The starting design is a 120-residue nanobody (VHH) that sits against a PAS domain-containing protein from Lactobacillus, touching it with all three CDRs. All structures and binding changes described here are computed predictions, not measurements.

Target sequence: MAEALYQFTDQERALYEKTPLPLLVMQVIDGEYHALLASDEYCKMVGSDRESMLEYLNHHSFGRVYPADVVRLATFSASAVKYPQCHLTYRLSIKGEYHTLFAHSKRIKTEDGTILFLVTYFDLGNDQSQQDQGTK

Starting nanobody: QVQLQESGGGLVQPGGSLRLSCTASESISSFDLMGWYRQISGKERELVARIITANGATDYSDSVKGRFTITRDNTKNTVYLQMNSLKRGDTAVYYCNALRGRPVPPEEIWGQGTQVTVSS

Backbone model:
């Protein structure tokens, strides 16, 4: 039986979108991550409108990732399904420059039993000295 | 199942050049990352170069930067490693590698390897 994408109420959507932090709400179905919702602060951080960024995340999720971080991010994504929360730093291209992002993933369960992942982000900047921290 | 076929290895003198090729049995756009690793006798396999298949962004080990160039040709499902200014320390078995990061868990595919020997 195919698992369906979670449907937010209007109230849930408004609360998540207006969260004062960069946030993605994601669901995993058959090993595929689906970006369901991005907060206004997430869109501001990455410099893209919500619709375009969700389309990118759902179809091209590694294309803006710094090449050295791709394997580690893919491995982290598999681990995030398994644990209640986890974190990672990795580099993402934002407006043509790589920024080191800190990502924290927390697994939640909705009232109807759907498992979602709340991923919050912090942009640590584009300082090259921070590349050593990306191995954690 | 996907297969990677390397070619272009061989014997070359110091200062010489070789071009390695890695052809995939399917479109290389289906992978997120492709690259070349090498194993120097008695050492662990190490990164040489890798490329994001979607946009061509590259990453090189410090030991080859400026001498080696990774490129891709999507129409031929092939990734290349141009190796210039070869040194005796570049002698190794070179392996093609591809990563599919989705769906999780990620899938990593290796070629059989091709020998590069730099000797006078």
């Amino acid at each position: 039986m195919a698992e369906a994408l979670y449907q937010f109420t209007d109230q849930e959507r408004a609360l998540y979108e207006k969260t004062p932090l960069p946030l993605l709400v994601m669901q995993v179905i058959d090993g595929e991550y689906h970006a369901l919702l991005a907060s206004d602060e997430y869109c501001k951080m990455v410099g893209s409108d919500r619709e375009s960024m969700l389309e990118y995340l759902n179809h091209h999720s590694f294309g803006r990732v710094y090449p050295a971080d791709v394997v580690r991010l893919a491995t982290f994504s598999a681990s995030a399904v398994k644990y209640p929360q986890c974190h990672l730093t990795y580099r993402l291209s934002i407006k043509g420059e790589y920024h080191t992002l800190f990502a924290h993933s927390k697994r939640i369960k909705t009232e109807d039993g759907t498992i979602l992942f709340l991923v919050t982000y912090f942009d640590l900047g584009n300082d090259q000295s921070q590349q050593d921290q990306g191995t954690k | 199942q996907v297969q990677l076929q390397e070619s272009g290895g061989g014997l070359v003198q110091p200062g010489g050049s070789l071009r390695l090729s890695c052809t995939a049995s399917e479109s290389i756009s289906s992978f997120d990352l492709m690259g070349w690793y090498r194993q120097i006798s008695g050492k662990e396999r190490e990164l040489v170069a890798r490329i994001i298949t979607a946009n061509g962004a590259t990453d090189y080990s410090d030991s080859v930067k400026g001498r080696f160039t990774i490129t891709r040709d999507n129409t031929k499902n092939t990734v290349y490693l141009q190796m210039n200014s070869l040194k005796r320390g570049d002698t190794a078995v070179y392996y093609c590698n591809a990563l599919r990061g989705r769906p999780v868990p990620p899938e990593e595919i290796w070629g059989q390897g091709t020998q590069v020997t730099v000797s006078s």

Numbering is sequential along each chain and follows no antibody scheme. In CDR1, Asp32 and Leu33 rest on the target's Phe62 and Val70. CDR2 covers the target's Pro67, Ala68 and Val70, with Asn55 hydrogen-bonding to the backbone of target Gly63. In CDR3, Leu99, Val104 and Pro106 lie along the target's helical surface from Val70 to Ala78, and Arg102 forms a salt bridge with target Glu32. Each round makes substitutions in the nanobody, starting from the best design so far, the parent.

Round 1. With Arg102Lys, predicted binding comes out much weaker than for the parent. Lysine keeps the positive charge that pairs with the target's Glu32, yet the variant cannot be placed reliably on the target. Charge alone appears insufficient here.

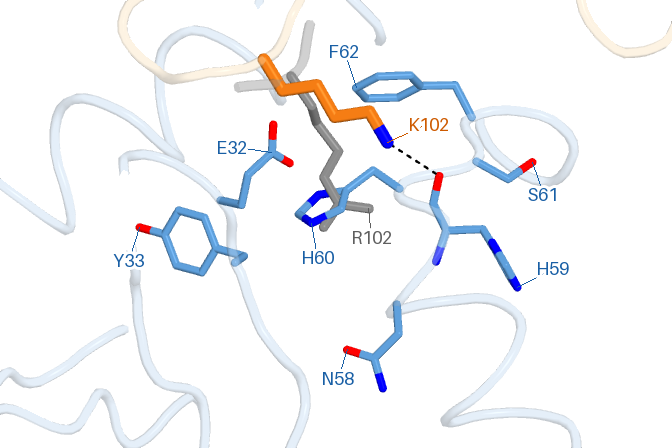
Arg102Lys near target Glu32, Tyr33 and Asn58, with the old side chain in gray, the new one in orange and target residues in blue. Dashes in these pictures mark polar contacts in a single prediction; the text counts only contacts that most of the models share.

Round 2. Predicted affinity after Asp32Phe, Asp59Trp and Arg102Tyr stands far below the parent's. Aromatic rings replace charged residues that met the target's Phe62, Pro67 and Glu32, respectively, and no dependable binding mode emerges. Losing the salt bridge may contribute, but the three effects cannot be separated.

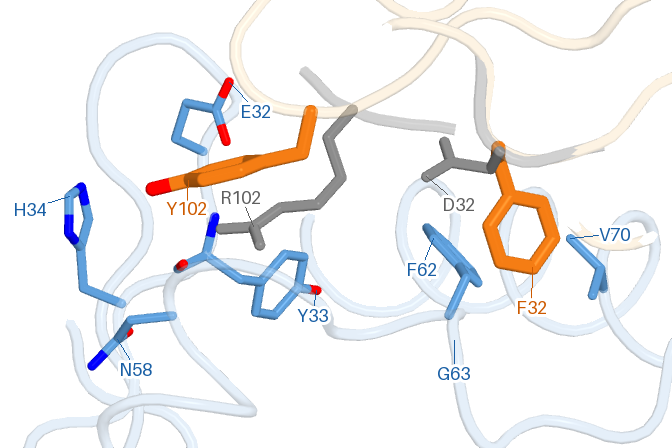
Arg102Tyr and Asp32Phe, laid onto the parent's pose, near target Glu32, Tyr33 and Phe62.

Round 3. Following Val104Ile, the modelled complex is much more stable. Isoleucine retains valine's backbone hydrogen bond to the target's Gly31 and its contacts with Ser77 and Ala78, while also reaching the target's Val28, Tyr33 and Val81. The extra carbon plausibly fills this largely nonpolar patch better. The nanobody's Ile52 also picks up target Gly63. This variant becomes the parent.

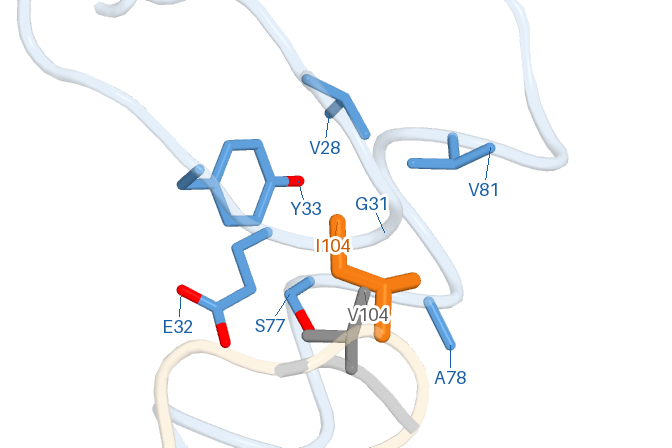
Val104Ile among target Val28, Gly31, Tyr33, Ser77, Ala78 and Val81.

Round 4. Arg102Lys, now alongside Ile104, is likely to bind far worse than the parent. In this parent, Arg102 pairs with the target's Glu32 and hydrogen-bonds to Ser61 and the backbones of Tyr33, Leu57 and Asn58. Lysine gives these up for a bond to the backbone of target His59 and contact with His60. Arginine's flat guanidinium group can donate hydrogen bonds in several directions at once, an arrangement that lysine's amine probably cannot reproduce.

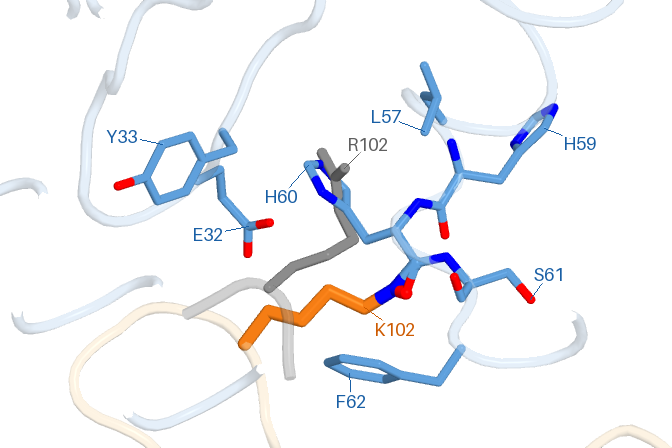
Arg102Lys beside target Glu32, Tyr33, Leu57, His59, His60 and Ser61.

Round 5. Once Glu108Phe is in the sequence, expected affinity is higher. The glutamate in CDR3 has no consistent partner, whereas phenylalanine lies against the target's Val71. The ring likely extends the nonpolar interface over a surface that offers little to a carboxylate. Phe108 is carried forward.

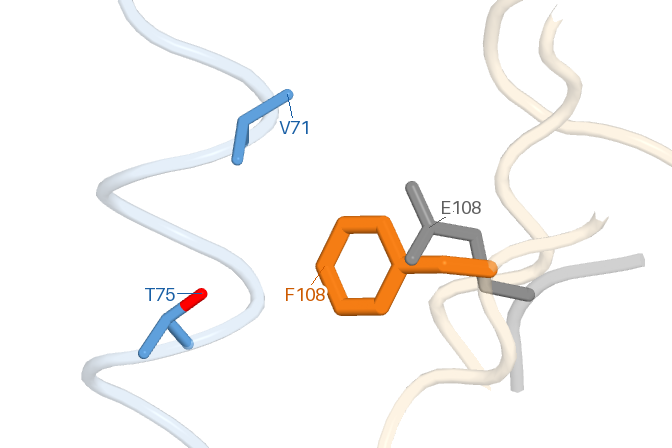
Glu108Phe next to target Val71 and Thr75.

Round 6. The Leu99Gly variant is predicted to be a much worse binder than the parent. Leucine covers the target's Val70 and Val71, and without it the nanobody finds no reliable placement. Glycine removes that hydrophobic cover and may also loosen the base of CDR3.

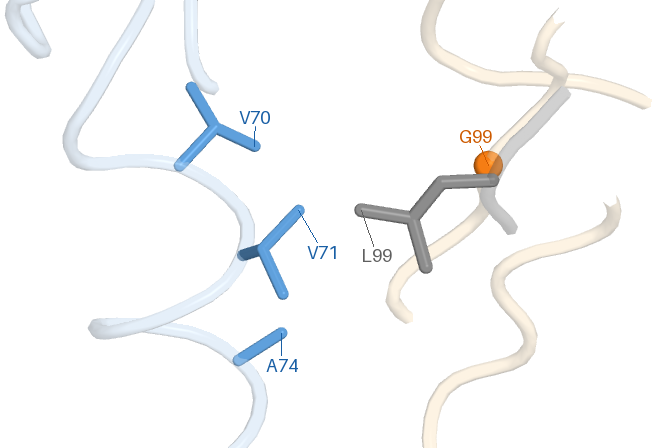
Leu99Gly facing target Val70, Val71 and Ala74.

Round 7. With Ile52Val, Gly56Asp and Ile104Val, computed binding comes out stronger than for the parent. In CDR2, Val52 keeps isoleucine's contact with target Pro67, and position 56 has no steady partner before or after. Val104 keeps the backbone bond to the target's Gly31 and touches Val28, Glu32, Tyr33 and Ser77, letting go of Ala78 and Val81.

Elsewhere, Arg102 gains a backbone-to-backbone bond with target Tyr33, and Pro106 and Phe108 reach target Thr75, while Arg50 and Pro103 lose contacts. This suggests a small shift in how the nanobody sits. No single substitution can take the credit, so valine is not shown to beat isoleucine at 104. All three are carried forward.

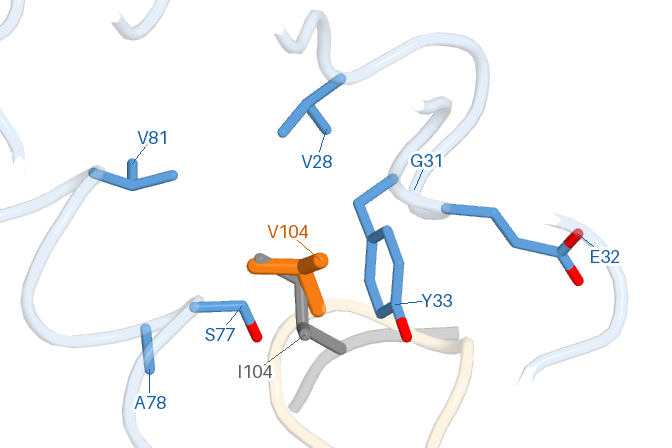
Ile104Val among target Val28, Gly31, Glu32, Tyr33 and Ser77.

Round 8. Predicted affinity after Ala54Tyr, Arg102Trp and Val104Asn stands far below the parent's. Ala54 in CDR2 only grazes the target's Ser61 and Gly63, but the other two substitutions replace the arginine that pairs with target Glu32 and the valine that lies on target Val28 and Tyr33. The variant has no well-defined pose, and either CDR3 change could be responsible.

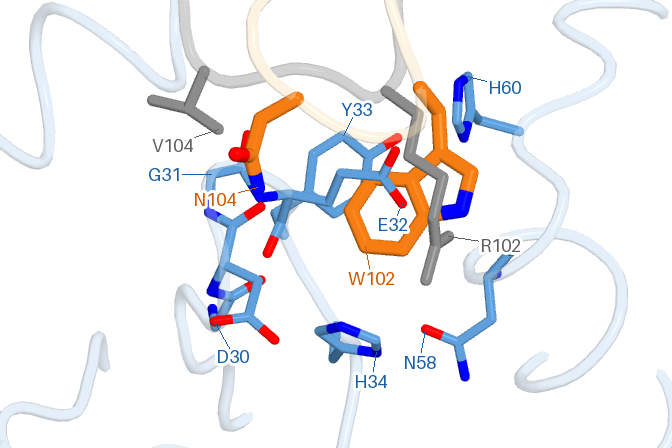
Arg102Trp and Val104Asn, laid onto the parent's pose, near target Gly31, Glu32, Tyr33 and Asn58.

Round 9. Following Leu33Arg, Arg102Ala and Val104Ile, the modelled complex is far less stable, and its geometry is uncertain. A charge replaces the leucine on target Val70, and alanine cannot supply arginine's side-chain bonds to target Glu32, Tyr33 and Asn58. Isoleucine at 104 is accommodated in round 3, making the other two the likelier causes.

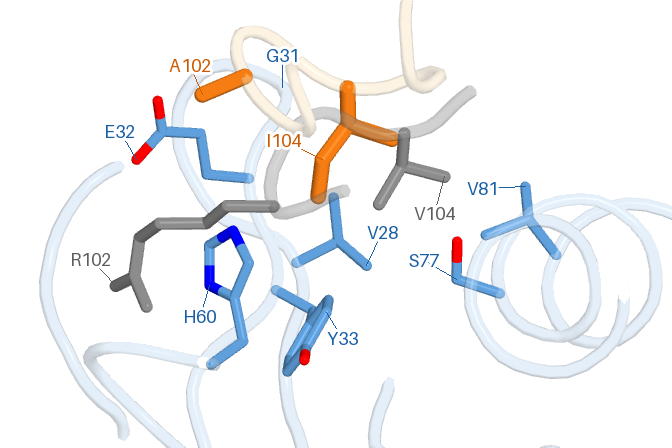
Arg102Ala and Val104Ile, laid onto the parent's pose, near target Val28, Glu32, Tyr33 and His60.

Round 10. The variant with Ala54Gly, Asn55Gly and Leu99Phe is likely to bind far worse than the parent. Phe99 spreads from the target's Val71 onto Val70 and Ala74. However, both glycines merely brush target Gly63, Asn55's hydrogen bond to it is gone, and Arg102 loses its backbone-to-backbone bond with target Tyr33. Lost polar contacts or a more flexible CDR2 may outweigh the wider packing.

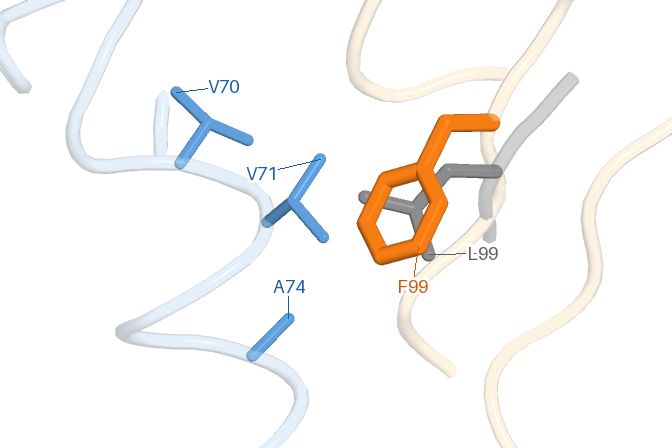
Leu99Phe against target Val70, Val71 and Ala74.

Round 11. Once Val52Leu, Asp56Ser and Gly101Ala are in the sequence, expected affinity is much lower. Leu52 leaves the target's Pro67 for Phe62 and Val70, and position 56 still makes no lasting contact. In CDR3, Ala101 presses on target Phe62, which glycine hardly touches, and neighbouring Arg102 loses its bonds to target Glu32 and Tyr33. The added bulk may push the arginine out of position.

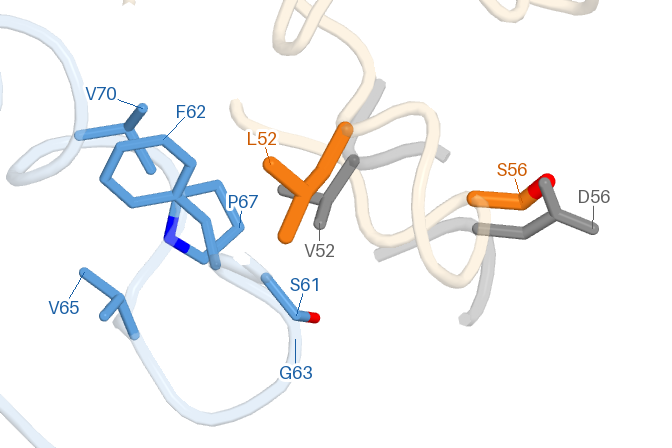
Val52Leu and Asp56Ser near target Phe62, Gly63, Pro67 and Val70.

Round 12. The variant with Ala57Gly, Asp59Gln and Gly101Phe is predicted to be a much worse binder than the parent. In the parent, Ala57 and Asp59 rest on the target's Pro67 and Ala68, and Gly101 skims its Tyr33, Phe62 and Ala74. The variant cannot be positioned with confidence. A ring at 101 may lack room, though the CDR2 changes could also matter.

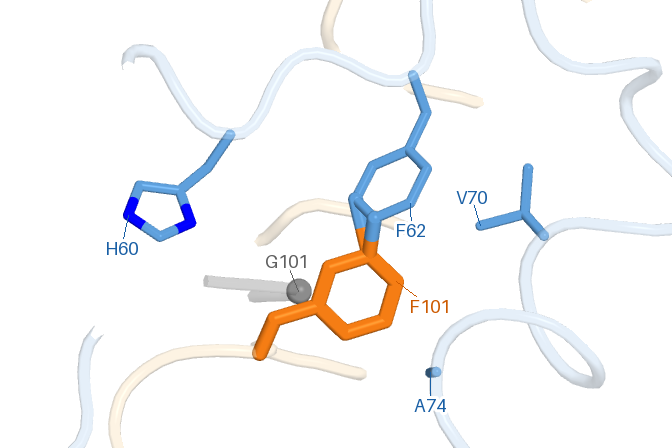
Gly101Phe near target His60, Phe62, Val70 and Ala74.

Round 13. With Arg50Lys, predicted binding comes out about equal to the parent's. Both side chains make only glancing contact with the target's Pro67, Ala68 and Val71. Unlike Arg102, this CDR2 arginine holds no polar network with the target, which probably explains the tolerance. The parent keeps Arg50.

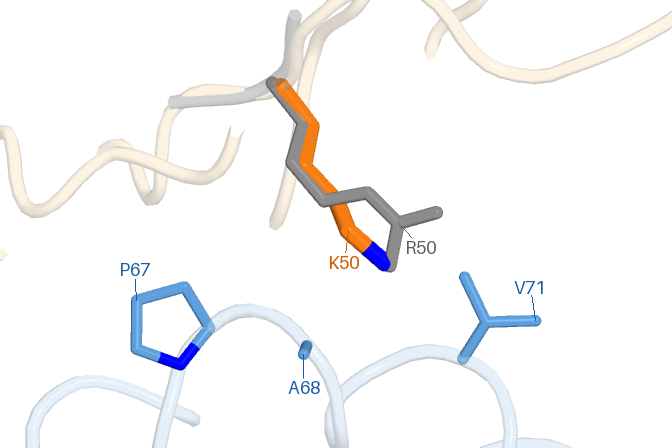
Arg50Lys beside target Pro67, Ala68 and Val71.

Round 14. Computed affinity after Val52Leu, Ala54Gly and Pro103Arg stands below the parent's. Leu52 adds the target's Val70 to its Pro67 contact, while Gly54 loses alanine's light touch on target Ser61 and Gly63. Where proline sits loosely by target Gly31 and Glu32, Arg103 forms a salt bridge with Glu32 and a hydrogen bond to the backbone of target Asp30. These contacts do not explain the decline; greater loop flexibility is one possibility.

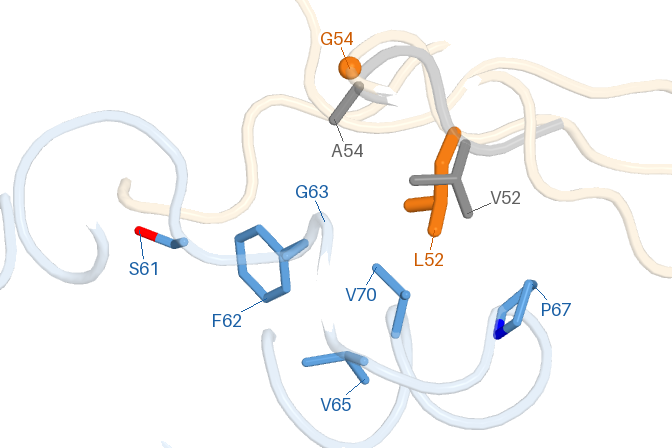
Val52Leu and Ala54Gly near target Ser61, Gly63, Pro67 and Val70.

Round 15. Following Val104Asn, the modelled complex is far less stable and has no reliable arrangement. Asparagine is close to valine in size, but would put a polar amide against the target's Val28 and Tyr33. Since both valine and isoleucine fit, the site appears to need a hydrophobic side chain.

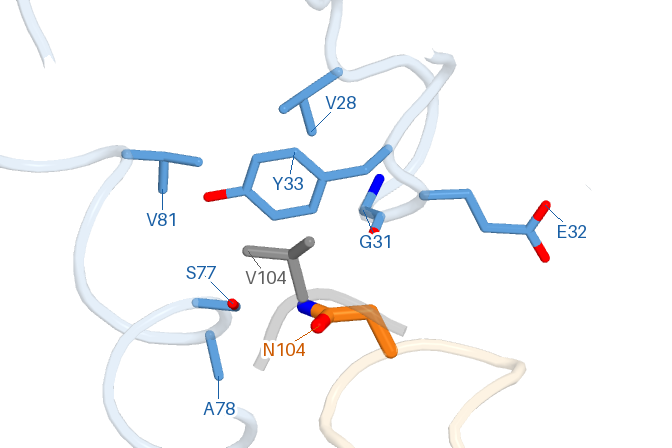
Val104Asn among target Val28, Gly31, Tyr33, Ser77 and Val81.

The best design overall comes from round 7 and differs from the start by Ile52Val, Gly56Asp and Glu108Phe. It has a confidently modelled interface and is predicted to bind far better than the starting nanobody.

Final sequence: QVQLQESGGGLVQPGGSLRLSCTASESISSFDLMGWYRQISGKERELVARIVTANDATDYSDSVKGRFTITRDNTKNTVYLQMNSLKRGDTAVYYCNALRGRPVPPEFIWGQGTQVTVSS

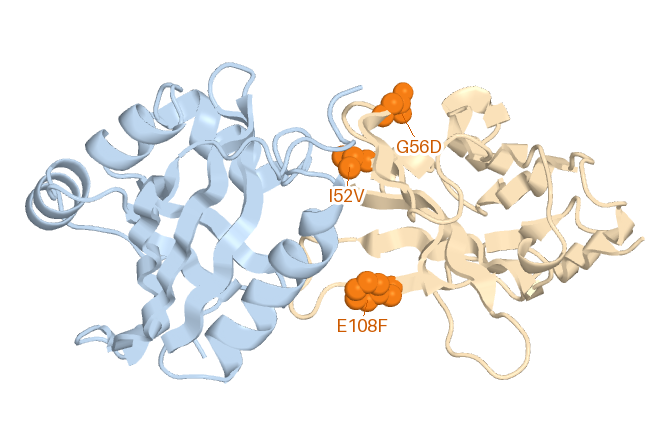
The final complex, with the target in pale blue, the nanobody in pale orange and side chains that differ from the start as orange spheres.

Against this target, the predictions favor a CDR3 that combines a polar anchor with hydrophobic packing. They favor arginine at 102, pairing with the target's Glu32 and bonding to the backbones of Tyr33 and Asn58; even lysine is a poor replacement. Position 104 suits valine or isoleucine, near the target's Val28 and Tyr33 and backbone-bonded to Gly31. Leu99, Pro106 and Phe108 provide nonpolar cover for the target's Val71, Ala74 and Thr75. Around this core, the best design has Asp32 on target Phe62, Leu33 on target Val70, small Val52 and Ala57 on target Pro67, and Asn55 bonded to target Gly63. Position 50 accepts arginine or lysine.

The predictions most clearly disfavor replacing Arg102, stripping the side chain from Leu99 or placing a polar amide at 104. Larger residues at 101, leucine at 52 and added glycines in CDR2 also accompany weaker predicted binding, although each is tested only in combination with other substitutions.